# Nanobody edits at the surface of nucleoid-associated protein FI718_03380

An aspartate projects from a helix of the nucleoid-associated protein FI718_03380, and an arginine, a serine and a tyrosine of the starting nanobody converge on it. Beside it lie a nonpolar patch, a glycine-rich loop and, farther along, a glutamate.

Target sequence: MMNRKMMKQAQEFQKNMEKIQQEIEELTVESSVGGGVVKASVSGKMELESIIISPEVIDLEDMDMVQDLIVAAVNEGLNKAKGIASEKMGGLTGGLKIPGLM

Starting nanobody: EVQLVESGGGVVQPGGSLRLSCAASGFSISGAIMSWVRQAPGKGPEWVSAILGVRGSAYYADSVKGRFTISRDNSKNTLYLQMNSLRPEDTALYYCAKDAAPLRSAPIDISSQGTLVTVSS

All structures and changes in binding described here are computed predictions, not measurements. Residues are numbered sequentially along each chain, without an antibody numbering scheme.

The aspartate is target Asp68. The patch includes Leu60, Met65 and Leu69, the loop runs from Gly34 to Gly36, and the glutamate is Glu56. Each step makes one edit to the incumbent, the best nanobody so far.

## Step 1: Leu52→Ile

Binder Leu52 rests against target Met65, Asp68 and Leu69. In the prediction, the Leu52→Ile variant seems to bind more strongly than the starting design, and it becomes the incumbent. Ile52 keeps only the Asp68 contact, while binder Asp99 loses some contact with the glycine loop. These losses do not explain the gain.

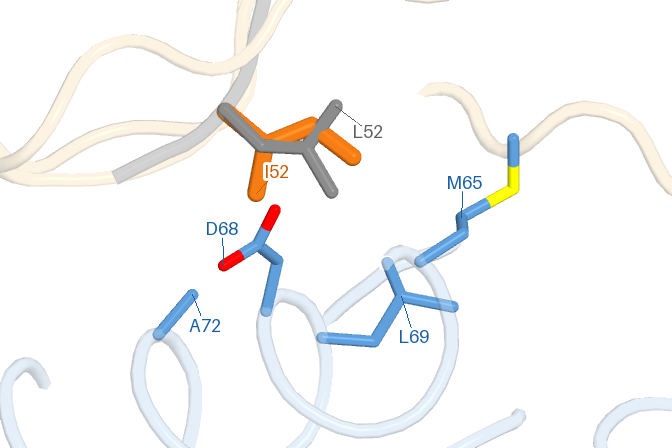
Leu52→Ile, with the old side chain in gray, the new in orange, and target Met65, Asp68, Leu69 and Ala72 in blue. These views use one predicted model apiece and draw its polar contacts as dashes; a bond that most other predictions lack is treated as absent in the text.

## Step 2: Ala106→Val

Binder Ala106 only grazes target Gly34. Ala106→Val is likely a wash for predicted binding, and alanine stays. Valine brushes target Gly34, Gly35, Val37 and Glu56. Elsewhere, binder Asp99 regains its loop contacts and binder Ile33 loses target Ala72. Such light touches apparently add little.

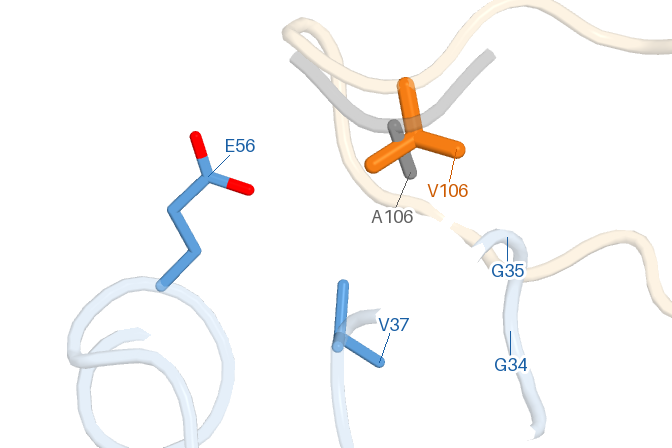
Ala106→Val beside target Gly34, Gly35, Val37 and Glu56.

## Step 3: Leu103→Thr

Binder Leu103 lies against target Val37, Glu56 and Leu60. With threonine, the modelled binder performs like the incumbent, which is retained. Thr103 keeps Val37 and Glu56 but lets go of Leu60, suggesting that this contact is dispensable.

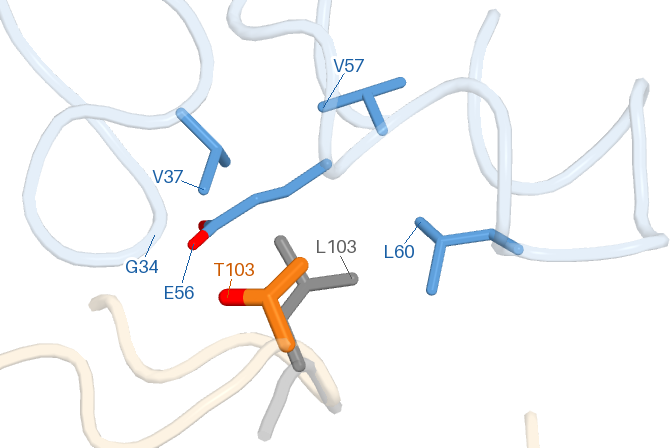
Leu103→Thr with target Val37, Glu56, Leu60 and their neighbors.

## Step 4: Tyr59→Leu

Binder Tyr59 packs against target Asp62 and Met65, and hydrogen-bonds to Asp68 and the backbone of Asp64 and Met65. The leucine variant is predicted to bind far less strongly than the incumbent and is dropped. It cannot be placed reliably on the target, so its contacts are unknown. A leucine side chain makes no hydrogen bonds, which plausibly contributes to the loss.

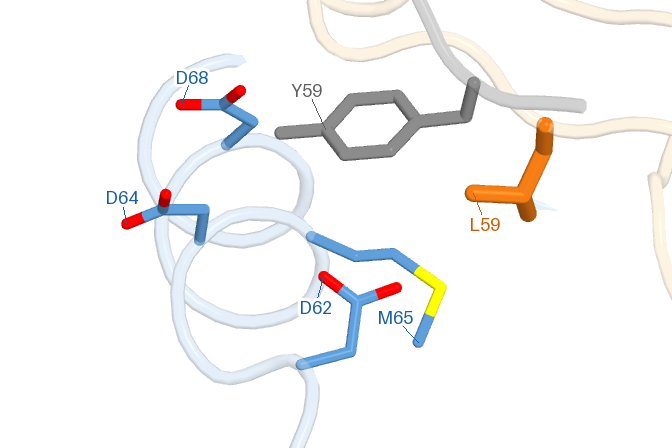
Tyr59→Leu with target Asp62, Asp64, Met65 and Asp68.

## Step 5: Ala100→Gln

Binder Ala100 has no lasting contact with the target. Ala100→Gln is expected to make little difference and is not kept. Glutamine finds no steady partner either, which probably explains the result, although binder Leu103 picks up target Val57.

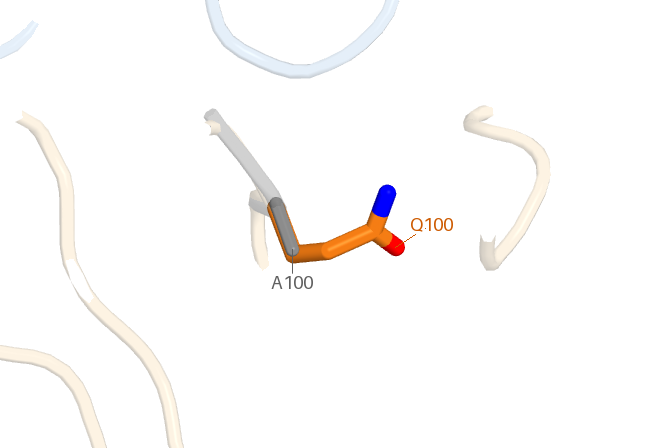
Ala100→Gln, with no target residue near enough to draw.

## Step 6: Ser105→Arg

Binder Ser105 hydrogen-bonds to target Glu56. Assessed with arginine here, the binder is predicted to match the incumbent, so serine remains. Arg105 merely skims Glu56: placing opposite charges near each other does not guarantee a salt bridge.

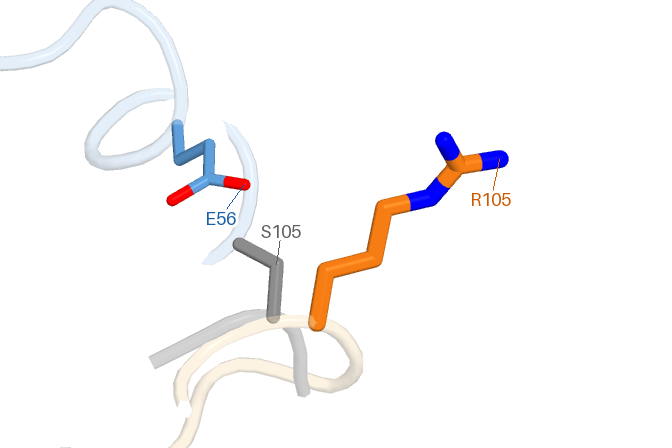
Ser105→Arg beside target Glu56.

## Step 7: Tyr59→Trp

Binder Tyr59 sits on target Asp62 and Met65, bonding to Asp68 and the nearby backbone. It seems from the model that the tryptophan variant binds less strongly than the incumbent, and tyrosine stays. No dependable bound arrangement emerges. Tryptophan is aromatic but larger and lacks the hydroxyl, so a ring alone appears insufficient.

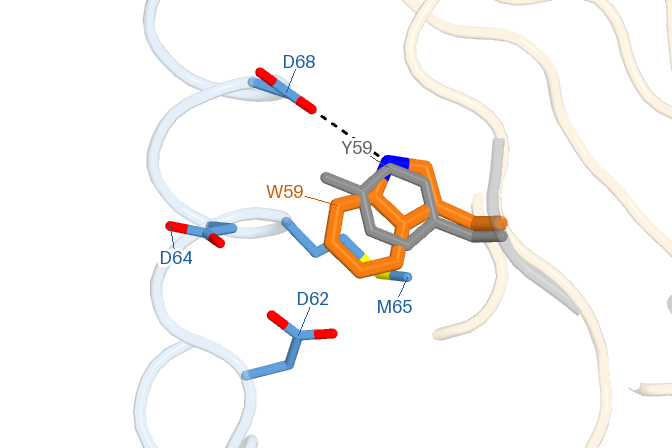
Tyr59→Trp with target Asp62, Asp64, Met65 and Asp68.

## Step 8: Arg104→Gln

Binder Arg104 makes only glancing contact with target Glu56. Arg104→Gln is likely neutral for computed binding, and the incumbent stands. Glutamine touches Glu56 just as lightly, suggesting that the positive charge contributes little from this position.

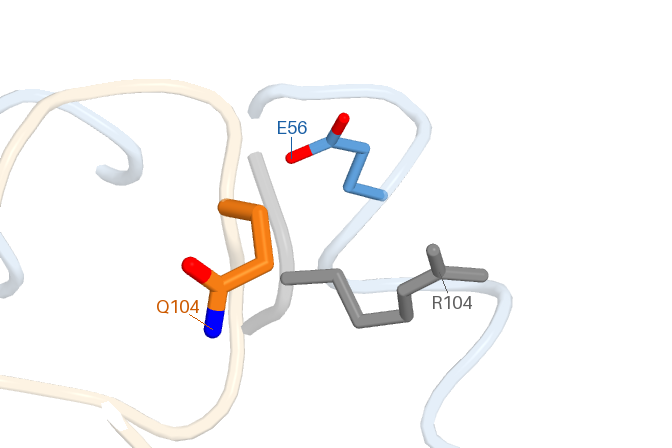
Arg104→Gln beside target Glu56.

## Step 9: Ile52→Tyr

Binder Ile52 leans on target Asp68. With tyrosine, the modelled binder underperforms the incumbent and is set aside. Its placement is uncertain, but the large ring may not fit in the space against the target helix.

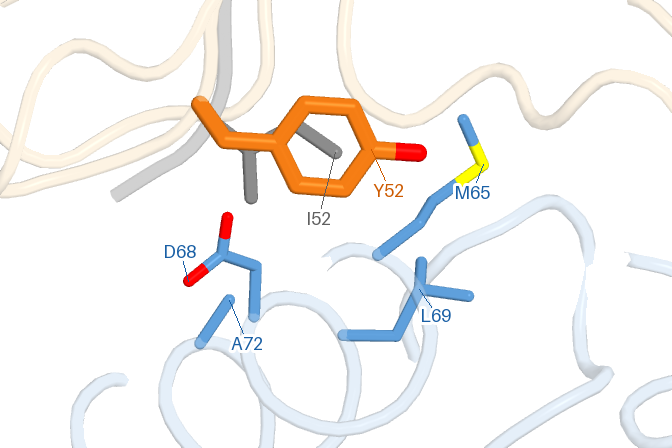
Ile52→Tyr with target Met65, Asp68, Leu69 and Ala72.

## Step 10: Ile52→Arg

Arginine now replaces binder Ile52, which packs against the acidic target Asp68. The variant is predicted to bind less strongly than the incumbent, so isoleucine remains. The model offers no trustworthy pose. As with tyrosine, size may be the difficulty, outweighing any attraction between the charges.

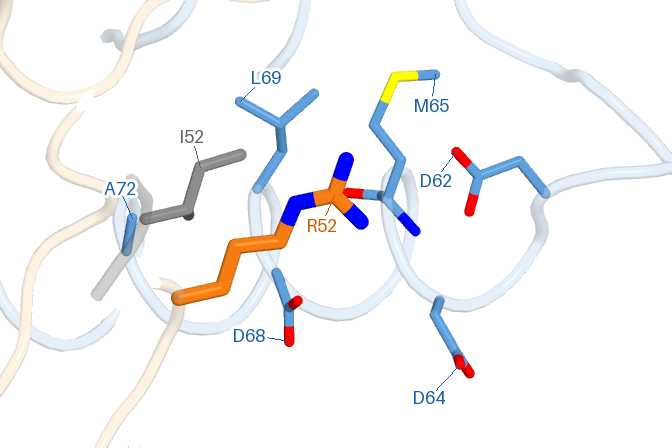
Ile52→Arg with target Asp64, Met65, Asp68, Leu69 and their neighbors.

## Step 11: Tyr59→Gln

Binder Tyr59 combines packing on target Asp62 and Met65 with hydrogen bonds to Asp68 and the helix backbone. Tyr59→Gln is likely a large setback for predicted binding and is discarded. Its contacts cannot be assigned with confidence. Glutamine can form hydrogen bonds, yet like leucine it fares worse than tryptophan, suggesting that the site favors both a ring and a well-placed hydroxyl.

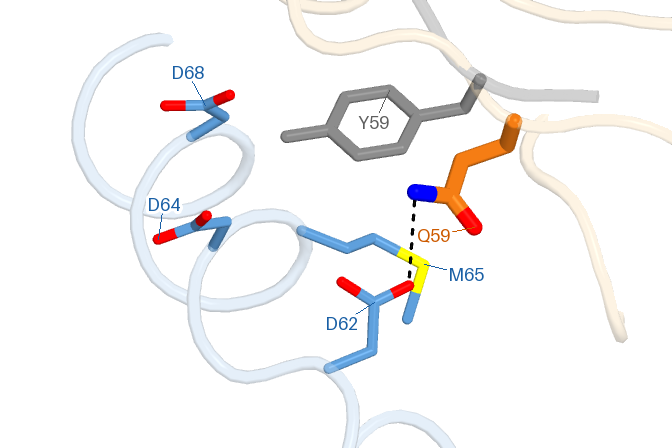
Tyr59→Gln with target Asp62, Asp64, Met65 and Asp68.

## Step 12: Ala106→Arg

Binder Ala106 scarcely reaches target Gly34. Assessed with arginine, the binder is predicted to outperform the incumbent and takes its place. Arg106 forms a salt bridge with target Glu56 and a hydrogen bond to the Gly35 backbone. Binder Asp99 also regains a bond to Gly35, while binder Leu103 leaves Glu56. Arginine's length and charged tip probably supply what valine could not.

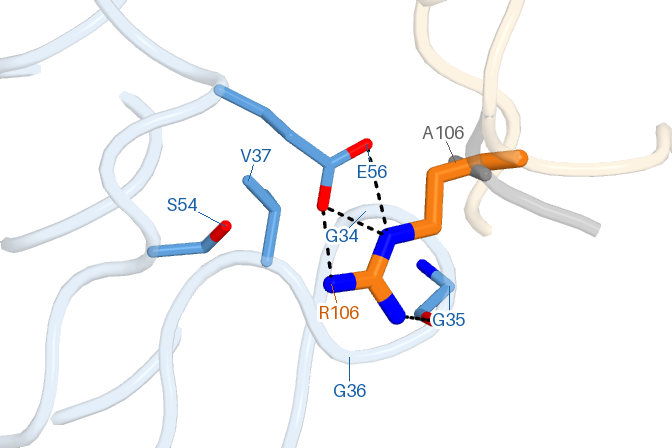
Ala106→Arg with target Gly34, Gly35, Gly36, Val37, Ser54 and Glu56.

## Step 13: Pro102→Leu

Binder Pro102 nestles against target Leu60 and Met65. The modelled leucine variant seems to bind about as strongly as the incumbent, and proline is kept. Leu102 trades Leu60 for Leu69, and binder residues 52 and 103 gain packing. However, binder Asp99 loses hydrogen bonds to the glycine loop and sits near the like-charged target Glu76, so gains and losses may cancel.

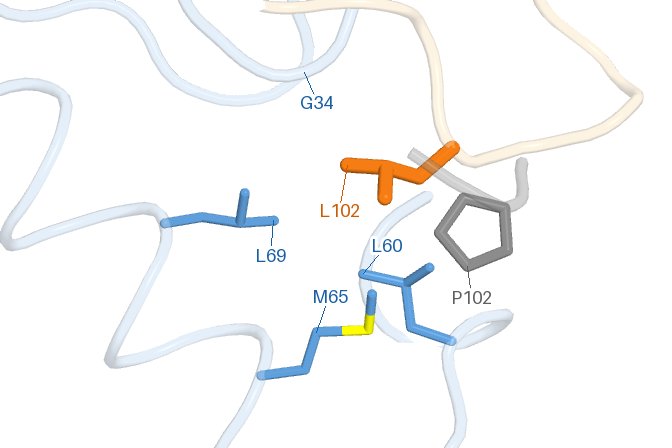
Pro102→Leu with target Gly34, Leu60, Met65 and Leu69.

## Step 14: Arg55→Lys

Binder Arg55 forms a salt bridge with target Asp68. Arg55→Lys is predicted to be a wash and is not carried forward. Lysine keeps the charge but hardly meets Asp68, so this particular bridge appears not to be essential.

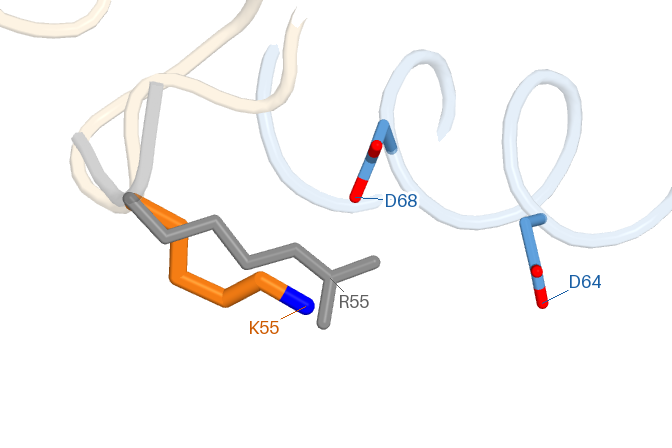
Arg55→Lys beside target Asp64 and Asp68.

## Step 15: Ile33→Val

Binder Ile33 contacts the target's Val33, Leu69 and Ala72. With valine, the binder outperforms the incumbent in the prediction, and the edit is adopted. The shorter side chain gives up Ala72, while binder Ile52 reaches target Leu69 and binder Asp99 now bonds to the Gly34 and Gly35 backbone through its own backbone. Removing a methyl group may let the neighboring residues settle more closely.

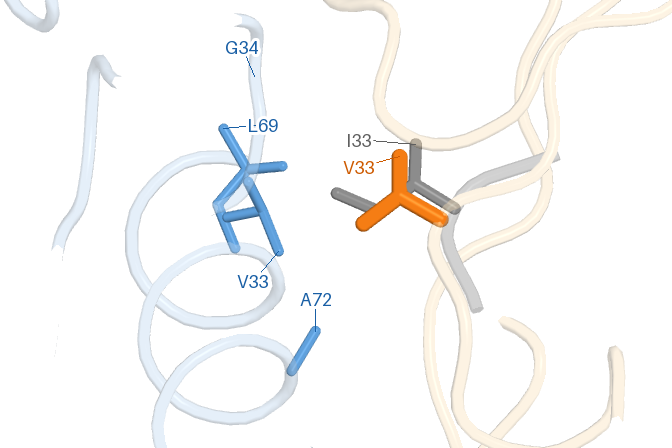
Binder Ile33→Val with target Val33, Gly34, Leu69 and Ala72.

## Step 16: Ser57→Tyr

Binder Ser57 hydrogen-bonds to target Asp68. The tyrosine variant is expected to bind less strongly than the incumbent, and serine stays. Tyr57 loses the bond and only brushes Asp68, probably because its hydroxyl lies too far from the binder's backbone to take the same position.

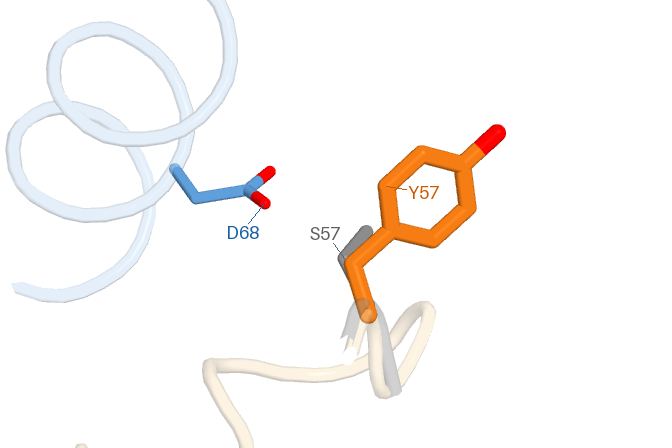
Ser57→Tyr beside target Asp68.

## Step 17: Ala101→Val

Binder Ala101 is in faint contact with target Gly34. Ala101→Val is likely an improvement in predicted binding and is kept. Valine packs against both Gly34 and Leu69 of the target. Binder Asp99 rearranges its loop contacts and no longer lies close to target Glu76, while binder Leu103 loses target Val37. Filling a small nonpolar gap, perhaps with less charge repulsion, could explain the gain.

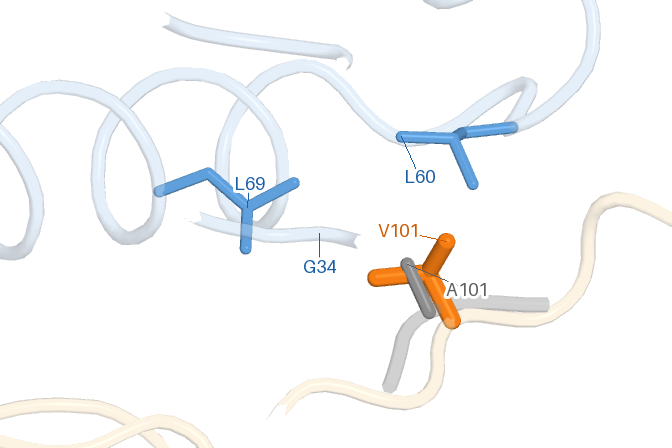
Ala101→Val with target Gly34, Leu60 and Leu69.

## The design with Ile33→Val/Leu52→Ile/Ala101→Val/Ala106→Arg

The best design of the series carries these four edits and is predicted to bind far better than the start. Its interface is modelled with moderate confidence.

Final nanobody: EVQLVESGGGVVQPGGSLRLSCAASGFSISGAVMSWVRQAPGKGPEWVSAIIGVRGSAYYADSVKGRFTISRDNSKNTLYLQMNSLRPEDTALYYCAKDAVPLRSRPIDISSQGTLVTVSS

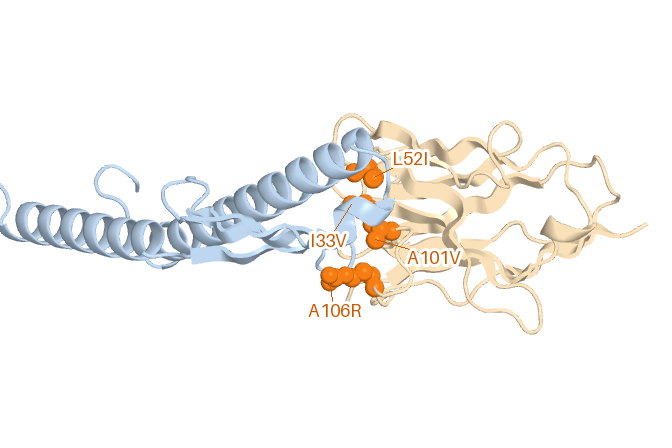
The whole final complex, with the target in pale blue, the binder in pale orange and the side chains that differ from the start as orange spheres.

## What this target wants from a binder

The predictions favor precise hydrogen bonding around target Asp68. Binder Tyr59 is the most sensitive position tested, offering a ring for packing and a hydroxyl for bonding, and the small Ser57 supports it. Binder position 55 accepts either arginine or lysine.

Around target Leu69, the models prefer compact, β-branched nonpolar side chains: valine at binder positions 33 and 101, and isoleucine at 52. At the glycine loop, they favor an arginine at binder position 106, long enough to reach both the loop backbone and target Glu56, whereas arginine at 104 or 105 brings no evident benefit. Binder Asp99 also holds this loop, although no edit tests it. Positions 100, 102 and 103 each tolerate the one replacement tried.

The predictions argue against replacing binder Tyr59, putting tyrosine or arginine at 52, or exchanging Ser57 for a bulky ring.